# A minibinder against a Chryseobacterium FkbM methyltransferase domain protein

The target is a methyltransferase FkbM domain-containing protein from Chryseobacterium, possibly just one domain of it. All structures and binding effects here are model predictions, and experiments might show otherwise.

Target sequence: MKIDVEGYEAVVILGNKEIILKNRPVIFSEYDRQWISEEGSYTPDDLFNFFNDNKFEIYSRVHNKVIQKSDFPNVFQDNWIIKPINVELN

Starting design: PSSYSDEEVVEIARIYIEKAIKEYQETGSEEVIKENVKKLLDLVGDNKEAHRIVFKVALSFKKEYPEISMLLSIHIGQELKERRRAQ

A model of the two together, with the target as the first chain:
């Protein structure tokens, strides 16, 4: 699933939580802290915590690693590969 | 008028989003979603509150049509991105 919406990624993802949790897809998404904050429906933390709290991992292409909660304050503009952490993948 | 009230934007969005849902159910083609989204965004114009309402109306269908509601929200965001980049 590719979400290439520049600033609306939180609206798209968090507005459709239920189908994402049901289907548990791999998601390729842009991330922009400033644009998400300026759009204002959700915070950047709301988006990160959704994945972190629901057994997804976020690979940051800018930081070239799976990011943790402690990394997130330093993530500003990025491209994420979001993968479910489930029995099938482990 | 040169701009629509919020209530008018809701009604316009409902018309085009319901049409997009019906046509997608009949055809299985995302092209009908793209076409209806373009027409909708042409009508409501380039203002942030109108775009927020458009997303809200599309997402209001997520209980009845969860997959189509997500497709609608993605295509709205993609079209807004393309319009921003074309300026």
């Amino acid at each position: 699933m590719k979400i290439d919406v520049e600033g609306y990624e939180a609206v798209v993802i968090l507005g459709n939580k239920e189908i994402i949790l049901k289907n548990r897809p791999v998601i390729f998404s842009e991330y922009d802290r400033q644009w998400i904050s300026e759009e204002g429906s959700y915070t950047p933390d709301d988006l990160f915590n959704f994945f972190n709290d629901n057994k997804f991992e976020i690979y940051s292409r800018v930081h070239n690693k799976v990011i943790q909660k402690s990394d997130f304050p330093n993530v500003f503009q990025d491209n994420w590969i979001i993968k479910p952490i489930n029995v099938e993948l482990n | 008028p040169s701009s629509y009230s919020d209530e008018e934007v809701v009604e316009i969005a409902r018309i085009y989003i319901e049409k997009a849902i019906k046509e997608y159910q009949e055809t299985g083609s995302e092209e009908v979603i793209k076409e209806n989204v373009k027409k909708l965004l042409d009508l409501v114009g380039d203002n942030k509150e109108a775009h927020r309402i458009v997303f809200k109306v599309a997402l209001s269908f997520k209980k009845e049509y969860p997959e189509i509601s997500m497709l609608l929200s993605i295509h709205i965001g993609q079209e807004l991105k393309e319009r921003r980049r074309a300026q």

The 87-residue binder meets the target with helices 3 and 4. Helix 3 lays Phe55 and Leu59 against the target's Tyr8, Val11 and Gly15. Helix 4 runs from the target's Asn16 and Ile19 to an acidic cluster of Asp4, Glu6 and Glu30. Every substitution is in the binder, and each step is built on and compared with the best design so far.

## The acidic cluster and the Gly15 patch

Step 1 is L59N+E67H+R84N. Leu59 rests on target Gly15, Glu67 on target Ile19, and Arg84 on target Trp35 while also salt-bridging and hydrogen-bonding to target Glu6. Predicted affinity decreases sharply, and no reliable pose emerges. Losing both nonpolar cover and a charge pair may be responsible.

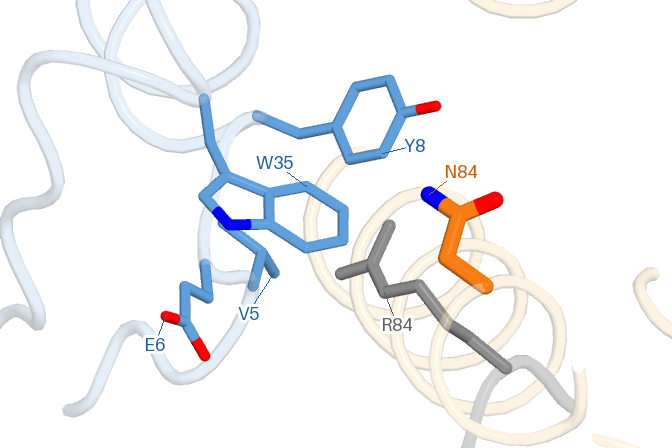
R84N beside target Glu6 and Trp35, with the old side chain gray, the new one orange and target residues blue. Here and below, any dashes link polar atoms that lie close in one sampled model; the text counts only contacts that most of the models share.

In step 2, I74Y+L80F+K81Y, Ile74 only grazes the target, Leu80 lies against target Tyr8, and Lys81 forms salt bridges with target Asp4 and Glu30. Predicted affinity decreases. Tyr74 hydrogen-bonds to the target's Asp4 backbone and Phe80 keeps the Tyr8 contact, but Tyr81 merely leans on target Glu6. The new contacts probably cannot repay the lost salt bridges.

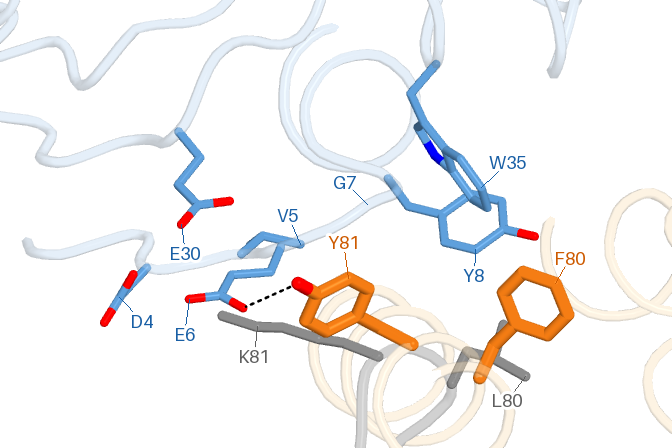
K81Y and L80F near target Asp4, Glu6, Tyr8 and Glu30.

Step 3, S73V+R84L, replaces the partners of target Asn16 and Glu6. Predicted affinity falls steeply, leaving the binder's placement uncertain. Neither new side chain can hydrogen-bond, which may explain the loss.

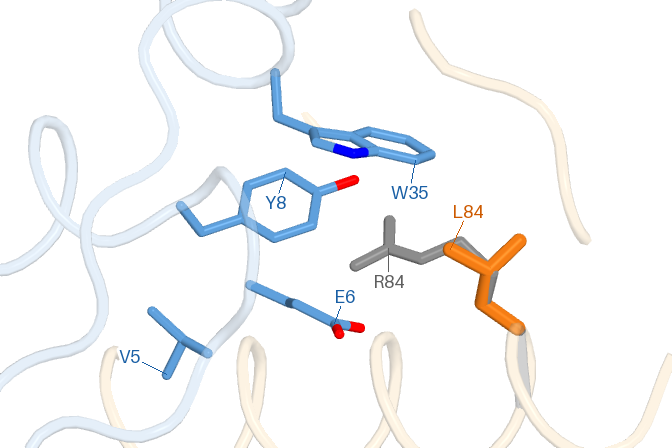
R84L overlaid on the earlier pose, near target Glu6 and Trp35.

Step 4 makes K62L+P66I+I74S. Lys62 bonds to the target's Gly15 backbone and Glu18 carboxylate, while Pro66 and Ile74 make only glancing contact. The result is a large decrease in predicted affinity, without a dependable pose. Leucine cannot reproduce lysine's polar bonds, though the other substitutions may contribute.

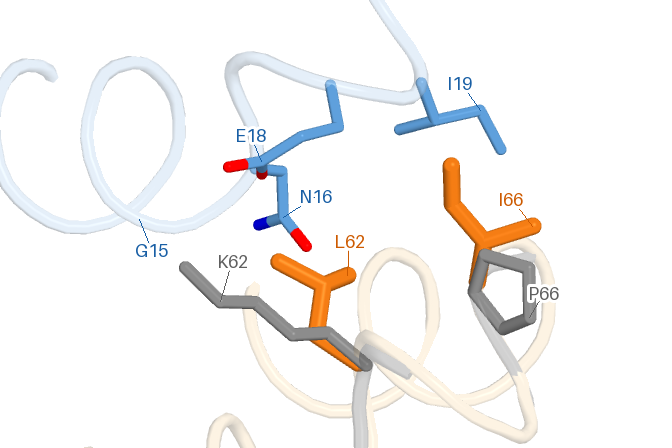
K62L and P66I overlaid on the earlier pose, near target Gly15, Glu18 and Ile19.

F55E+L59V, step 5, changes the residues covering target Tyr8, Val11 and Gly15. Predicted affinity decreases greatly, and no convincing complex forms. A carboxylate likely suits this nonpolar patch poorly, and valine has less reach than leucine.

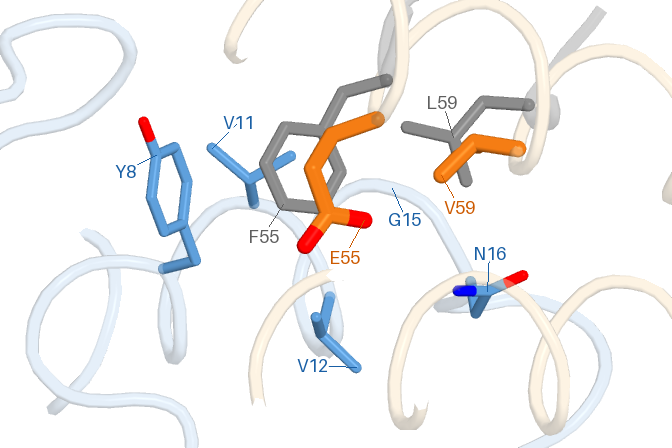
F55E and L59V facing target Tyr8, Val11 and Gly15.

## The face from Asn16 to Tyr8

Step 6 is M70L+S73T+L80I. Met70 contacts target Met1, Asn16 and Ile20, Ser73 hydrogen-bonds to target Asn16, and Leu80 touches target Tyr8. Predicted affinity increases, making this the best design so far. Leu70 retains the Met1 and Asn16 contacts, while Thr73 and Ile80 keep their predecessors' partners. The binder's His51 gains a hydrogen bond to target Tyr8, and its Ile74 settles against target Met1. Similar chemistry in less flexible side chains may fit better, but no single substitution can be credited.

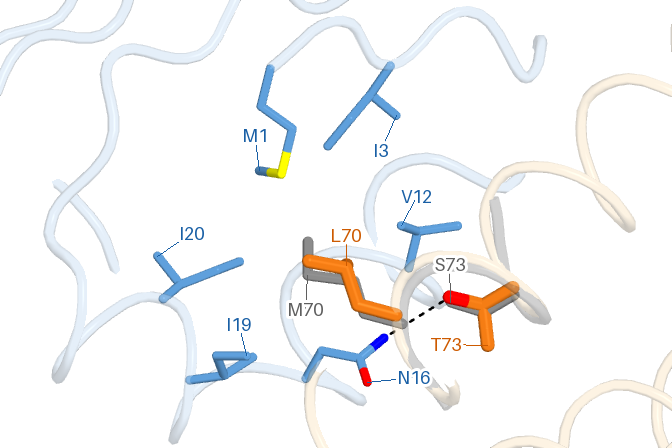
M70L and S73T near target Met1, Asn16 and Ile20.

Step 7 tries F55Y+I80K+K81M. Phe55 and Ile80 both touch target Tyr8, and Lys81 pairs with target Asp4 and Glu30. Predicted affinity drops heavily. The new residues still reach the target, but the salt bridges at position 81 vanish, along with hydrogen bonds from the binder's His51 and Arg84. Moving the positive charge one position evidently does not preserve its role.

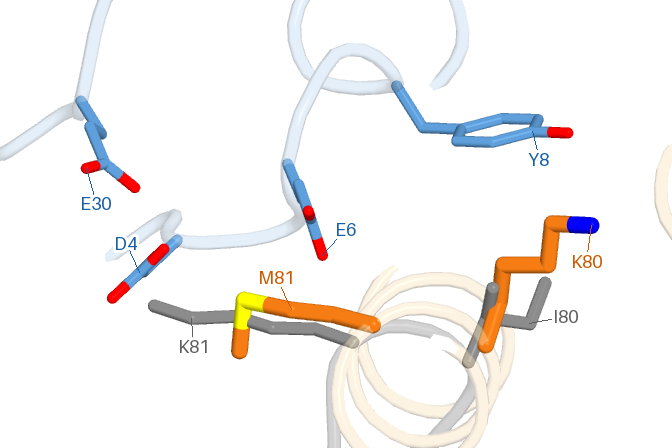
K81M and I80K near target Asp4, Glu6, Tyr8 and Glu30.

In step 8, L59A+S69M+I74L, the old residues cover target Gly15, brush target Asn16 and contact target Met1, respectively. There is a large decrease in predicted affinity and no trustworthy pose. Because glycine has no side chain, alanine may leave a gap that leucine filled.

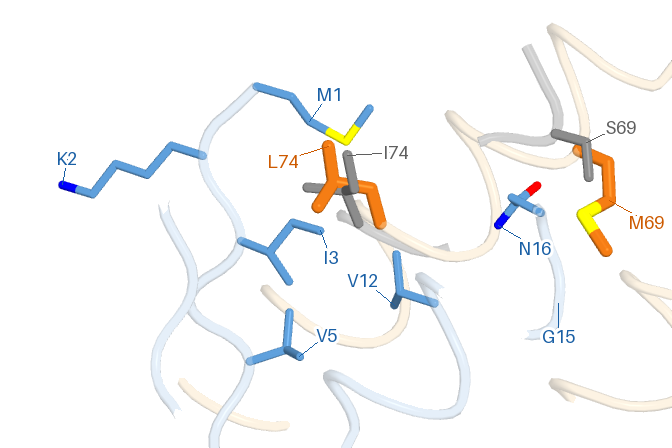
I74L and S69M near target Met1, Ile3 and Asn16.

## Around Val12 and the Glu6 loop

Step 9 combines N47A+G77L+R85H. Asn47 has no lasting target contact, Gly77 skims target Val5, and Arg85 salt-bridges to target Glu6. Predicted affinity decreases. Leu77 presses on target Tyr8, Glu9 and Val12, the pose shifts, and His85 makes no stable contact. Leucine may wedge the binder out of place, although the lost salt bridge could also matter.

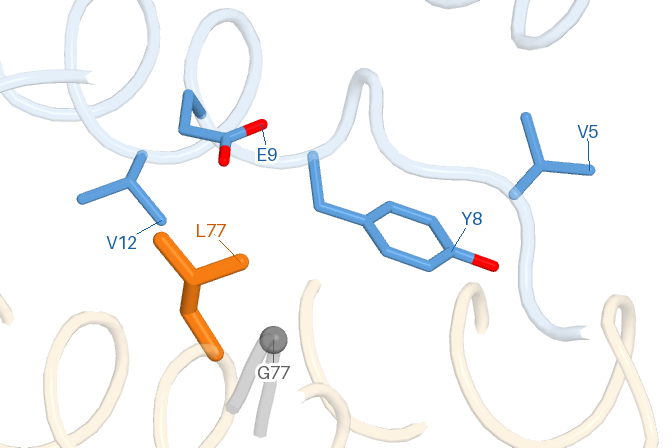
G77L among target Val5, Tyr8, Glu9 and Val12.

Step 10, S69V+T73S, alters a faint contact and a hydrogen bond, both with target Asn16. Predicted affinity is essentially unchanged, so neither is kept. Val69 stays marginal, and Ser73 retains the bond while touching target Val12. Either small hydroxyl side chain seems adequate at position 73.

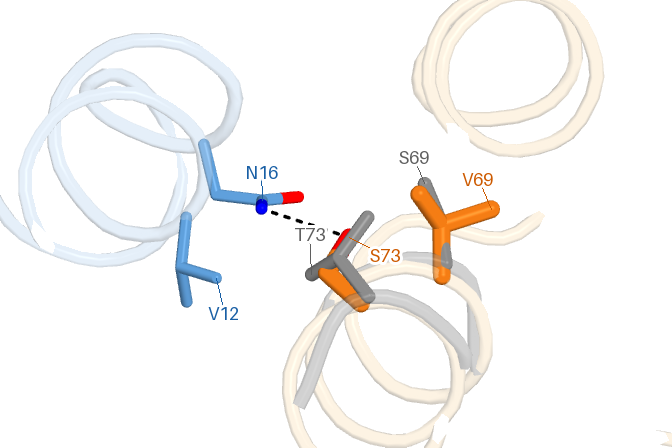
T73S and S69V beside target Val12 and Asn16.

Step 11 is R52L+T73E+R84M. The old residues hydrogen-bond to the target's Glu39 backbone, Asn16 and Glu6 backbone, respectively. Predicted affinity goes down. Glu73 still bonds to Asn16, but Leu52 and Met84 only rest against their glutamates, and the binder's Lys62 loses its salt bridge to target Glu18. Removing arginines opposite an acidic surface is a plausible cause.

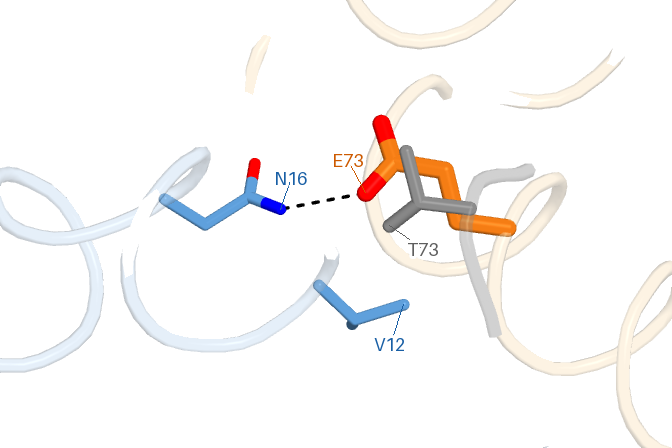
T73E beside target Val12 and Asn16.

G77I+R85H, step 12, revisits the glycine near target Val5 and the arginine paired with target Glu6. Predicted affinity decreases sharply, and the pose becomes unreliable. Since step 9 also carried His85, the deeper loss suggests that isoleucine, branched close to the backbone, fits even less well than leucine.

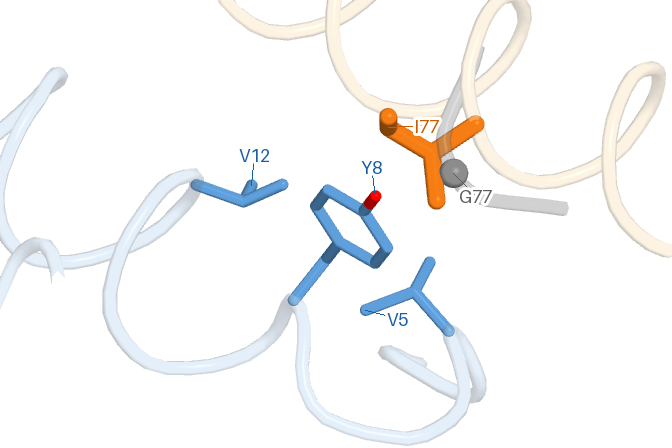
G77I near target Val5, Tyr8 and Val12.

Step 13 makes F55I+P66M, where Phe55 spans target Tyr8 and Val11 and Pro66 now rests on target Ile19. A decrease in predicted affinity follows. Met66 adds contact with target Glu18, but Ile55 no longer reaches Val11, and the binder's His51 and Lys81 lose their bonds to target Tyr8 and Glu30. The broader ring probably covers this patch better.

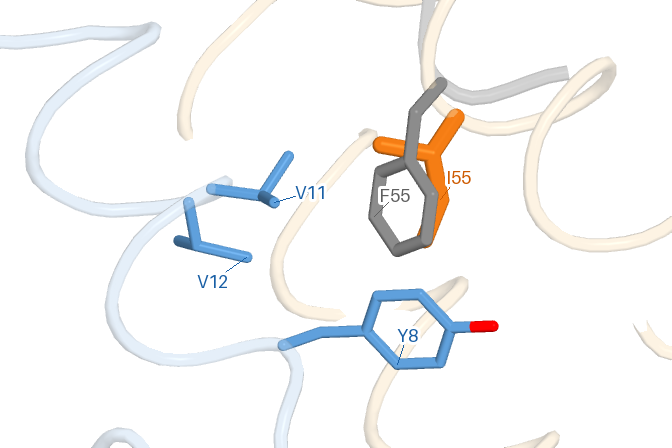
F55I facing target Tyr8, Val11 and Val12.

Step 14 is G77A+E79V. Gly77 lies just within reach of target Val5, and Glu79 has no persistent partner on the target. Predicted affinity increases greatly, and this becomes the best design so far. Ala77 lightly touches target Glu6, Gly7, Tyr8 and Val12, while Val79 stays off the interface. Alanine may fill a shallow space and steady the helix, and removing Glu79 may ease repulsion from the acidic target. The two effects are not separated.

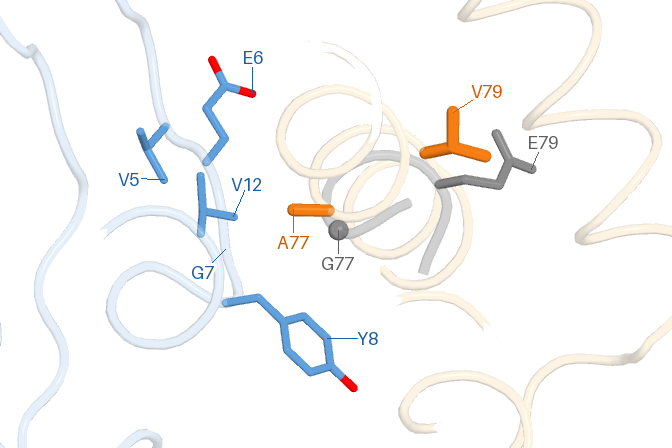
G77A and E79V, with target Val5, Glu6, Gly7, Tyr8 and Val12.

## The rim and the supporting scaffold

In step 15, R14K+D46P+S69V, only Ser69 reaches the target, grazing its Asn16. Predicted affinity falls a long way. The new residues add no contacts, and the binder's His51 loses its bond to target Tyr8. Direct contacts explain little here, but Pro46 might distort the loop before helix 3.

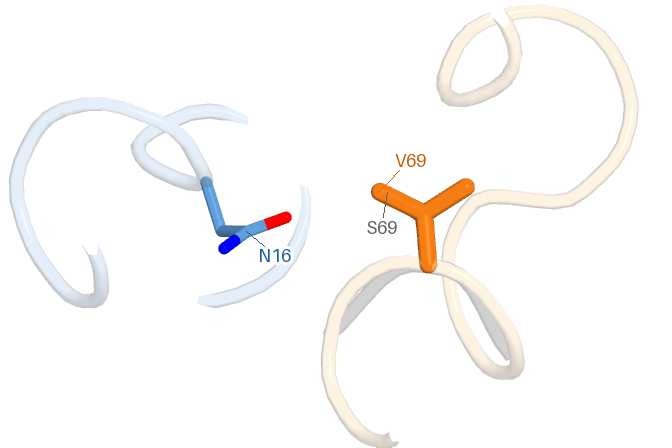
S69V beside target Asn16.

Step 16 is K48R+L70D. Lys48 now just brushes target Glu38 and Glu39, while Leu70 nestles against target Ile3, Asn16 and Ile19. Predicted affinity decreases steeply, with no credible pose. Burying aspartate between isoleucines is the likelier culprit.

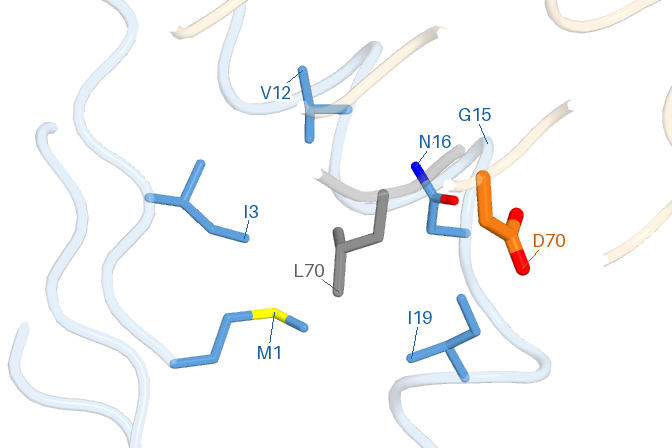
L70D among target Ile3, Asn16 and Ile19.

Step 17, E8Q+K38I+S69V, changes two residues away from the interface and the serine that skims target Asn16. Predicted affinity holds about level, and the substitutions are dropped. Val69 remains peripheral, and the others still make no regular contact.

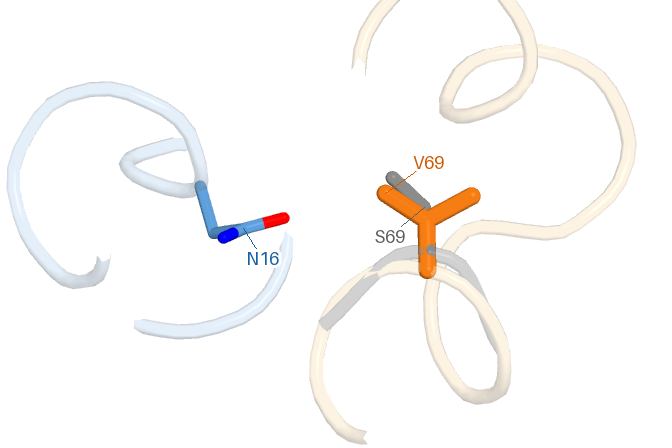
S69V next to target Asn16.

Step 18 makes R14K+E82A, at positions with no sustained target contact. Predicted affinity barely moves, and neither is retained. Both new residues stay clear of the target. With R14K and S69V each tolerated in other combinations, D46P becomes the main suspect in step 15.

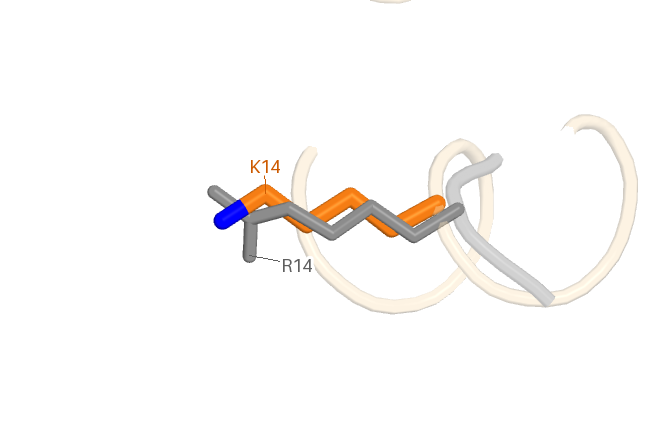
R14K, with no target residue close enough to be drawn.

## What the target wants

The best design overall comes from step 14 and carries M70L+S73T+G77A+E79V+L80I. Its predicted affinity is far above the starting design's, and its interface is modelled with confidence.

Final design: PSSYSDEEVVEIARIYIEKAIKEYQETGSEEVIKENVKKLLDLVGDNKEAHRIVFKVALSFKKEYPEISLLLTIHIAQVIKERRRAQ

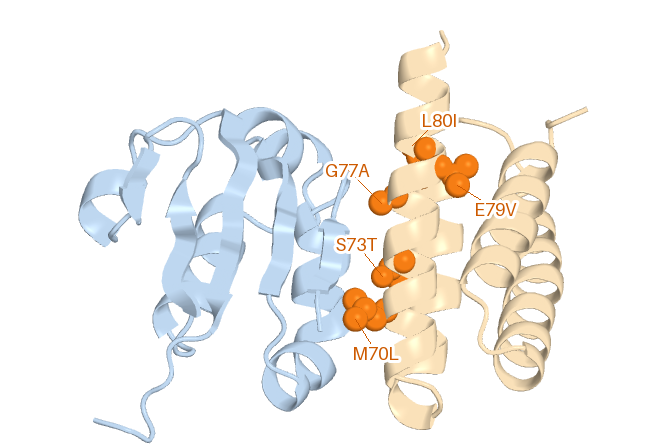
The final complex, with the target pale blue, the binder pale orange and side chains that differ from the start as orange spheres.

The predictions favor a nonpolar center: binder Phe55 and Ile80 against target Tyr8, Leu59 over target Gly15, and Leu70 and Ile74 against target Ile3. Position 73 suits a small hydroxyl side chain that bonds to target Asn16, and position 77 appears to have room for about an alanine.

Around that center, they favor positive side chains facing the target's acids: binder Arg52 at Glu39, Lys62 at Glu18, and Lys81 and Arg85 at Glu30. Binder His51 and Gln78 add hydrogen bonds to target Tyr8 and the target's Asp4 backbone. Every variant replacing Arg84 fares worse, although it is not among the final design's main contacts.

Because the substitutions come in groups, the cautions are inferences. The predictions argue against acids at binder positions 55 and 70, smaller or polar residues at 59, bulk at 77, proline at 46, and neutral replacements for the basic residues that meet the target's acids.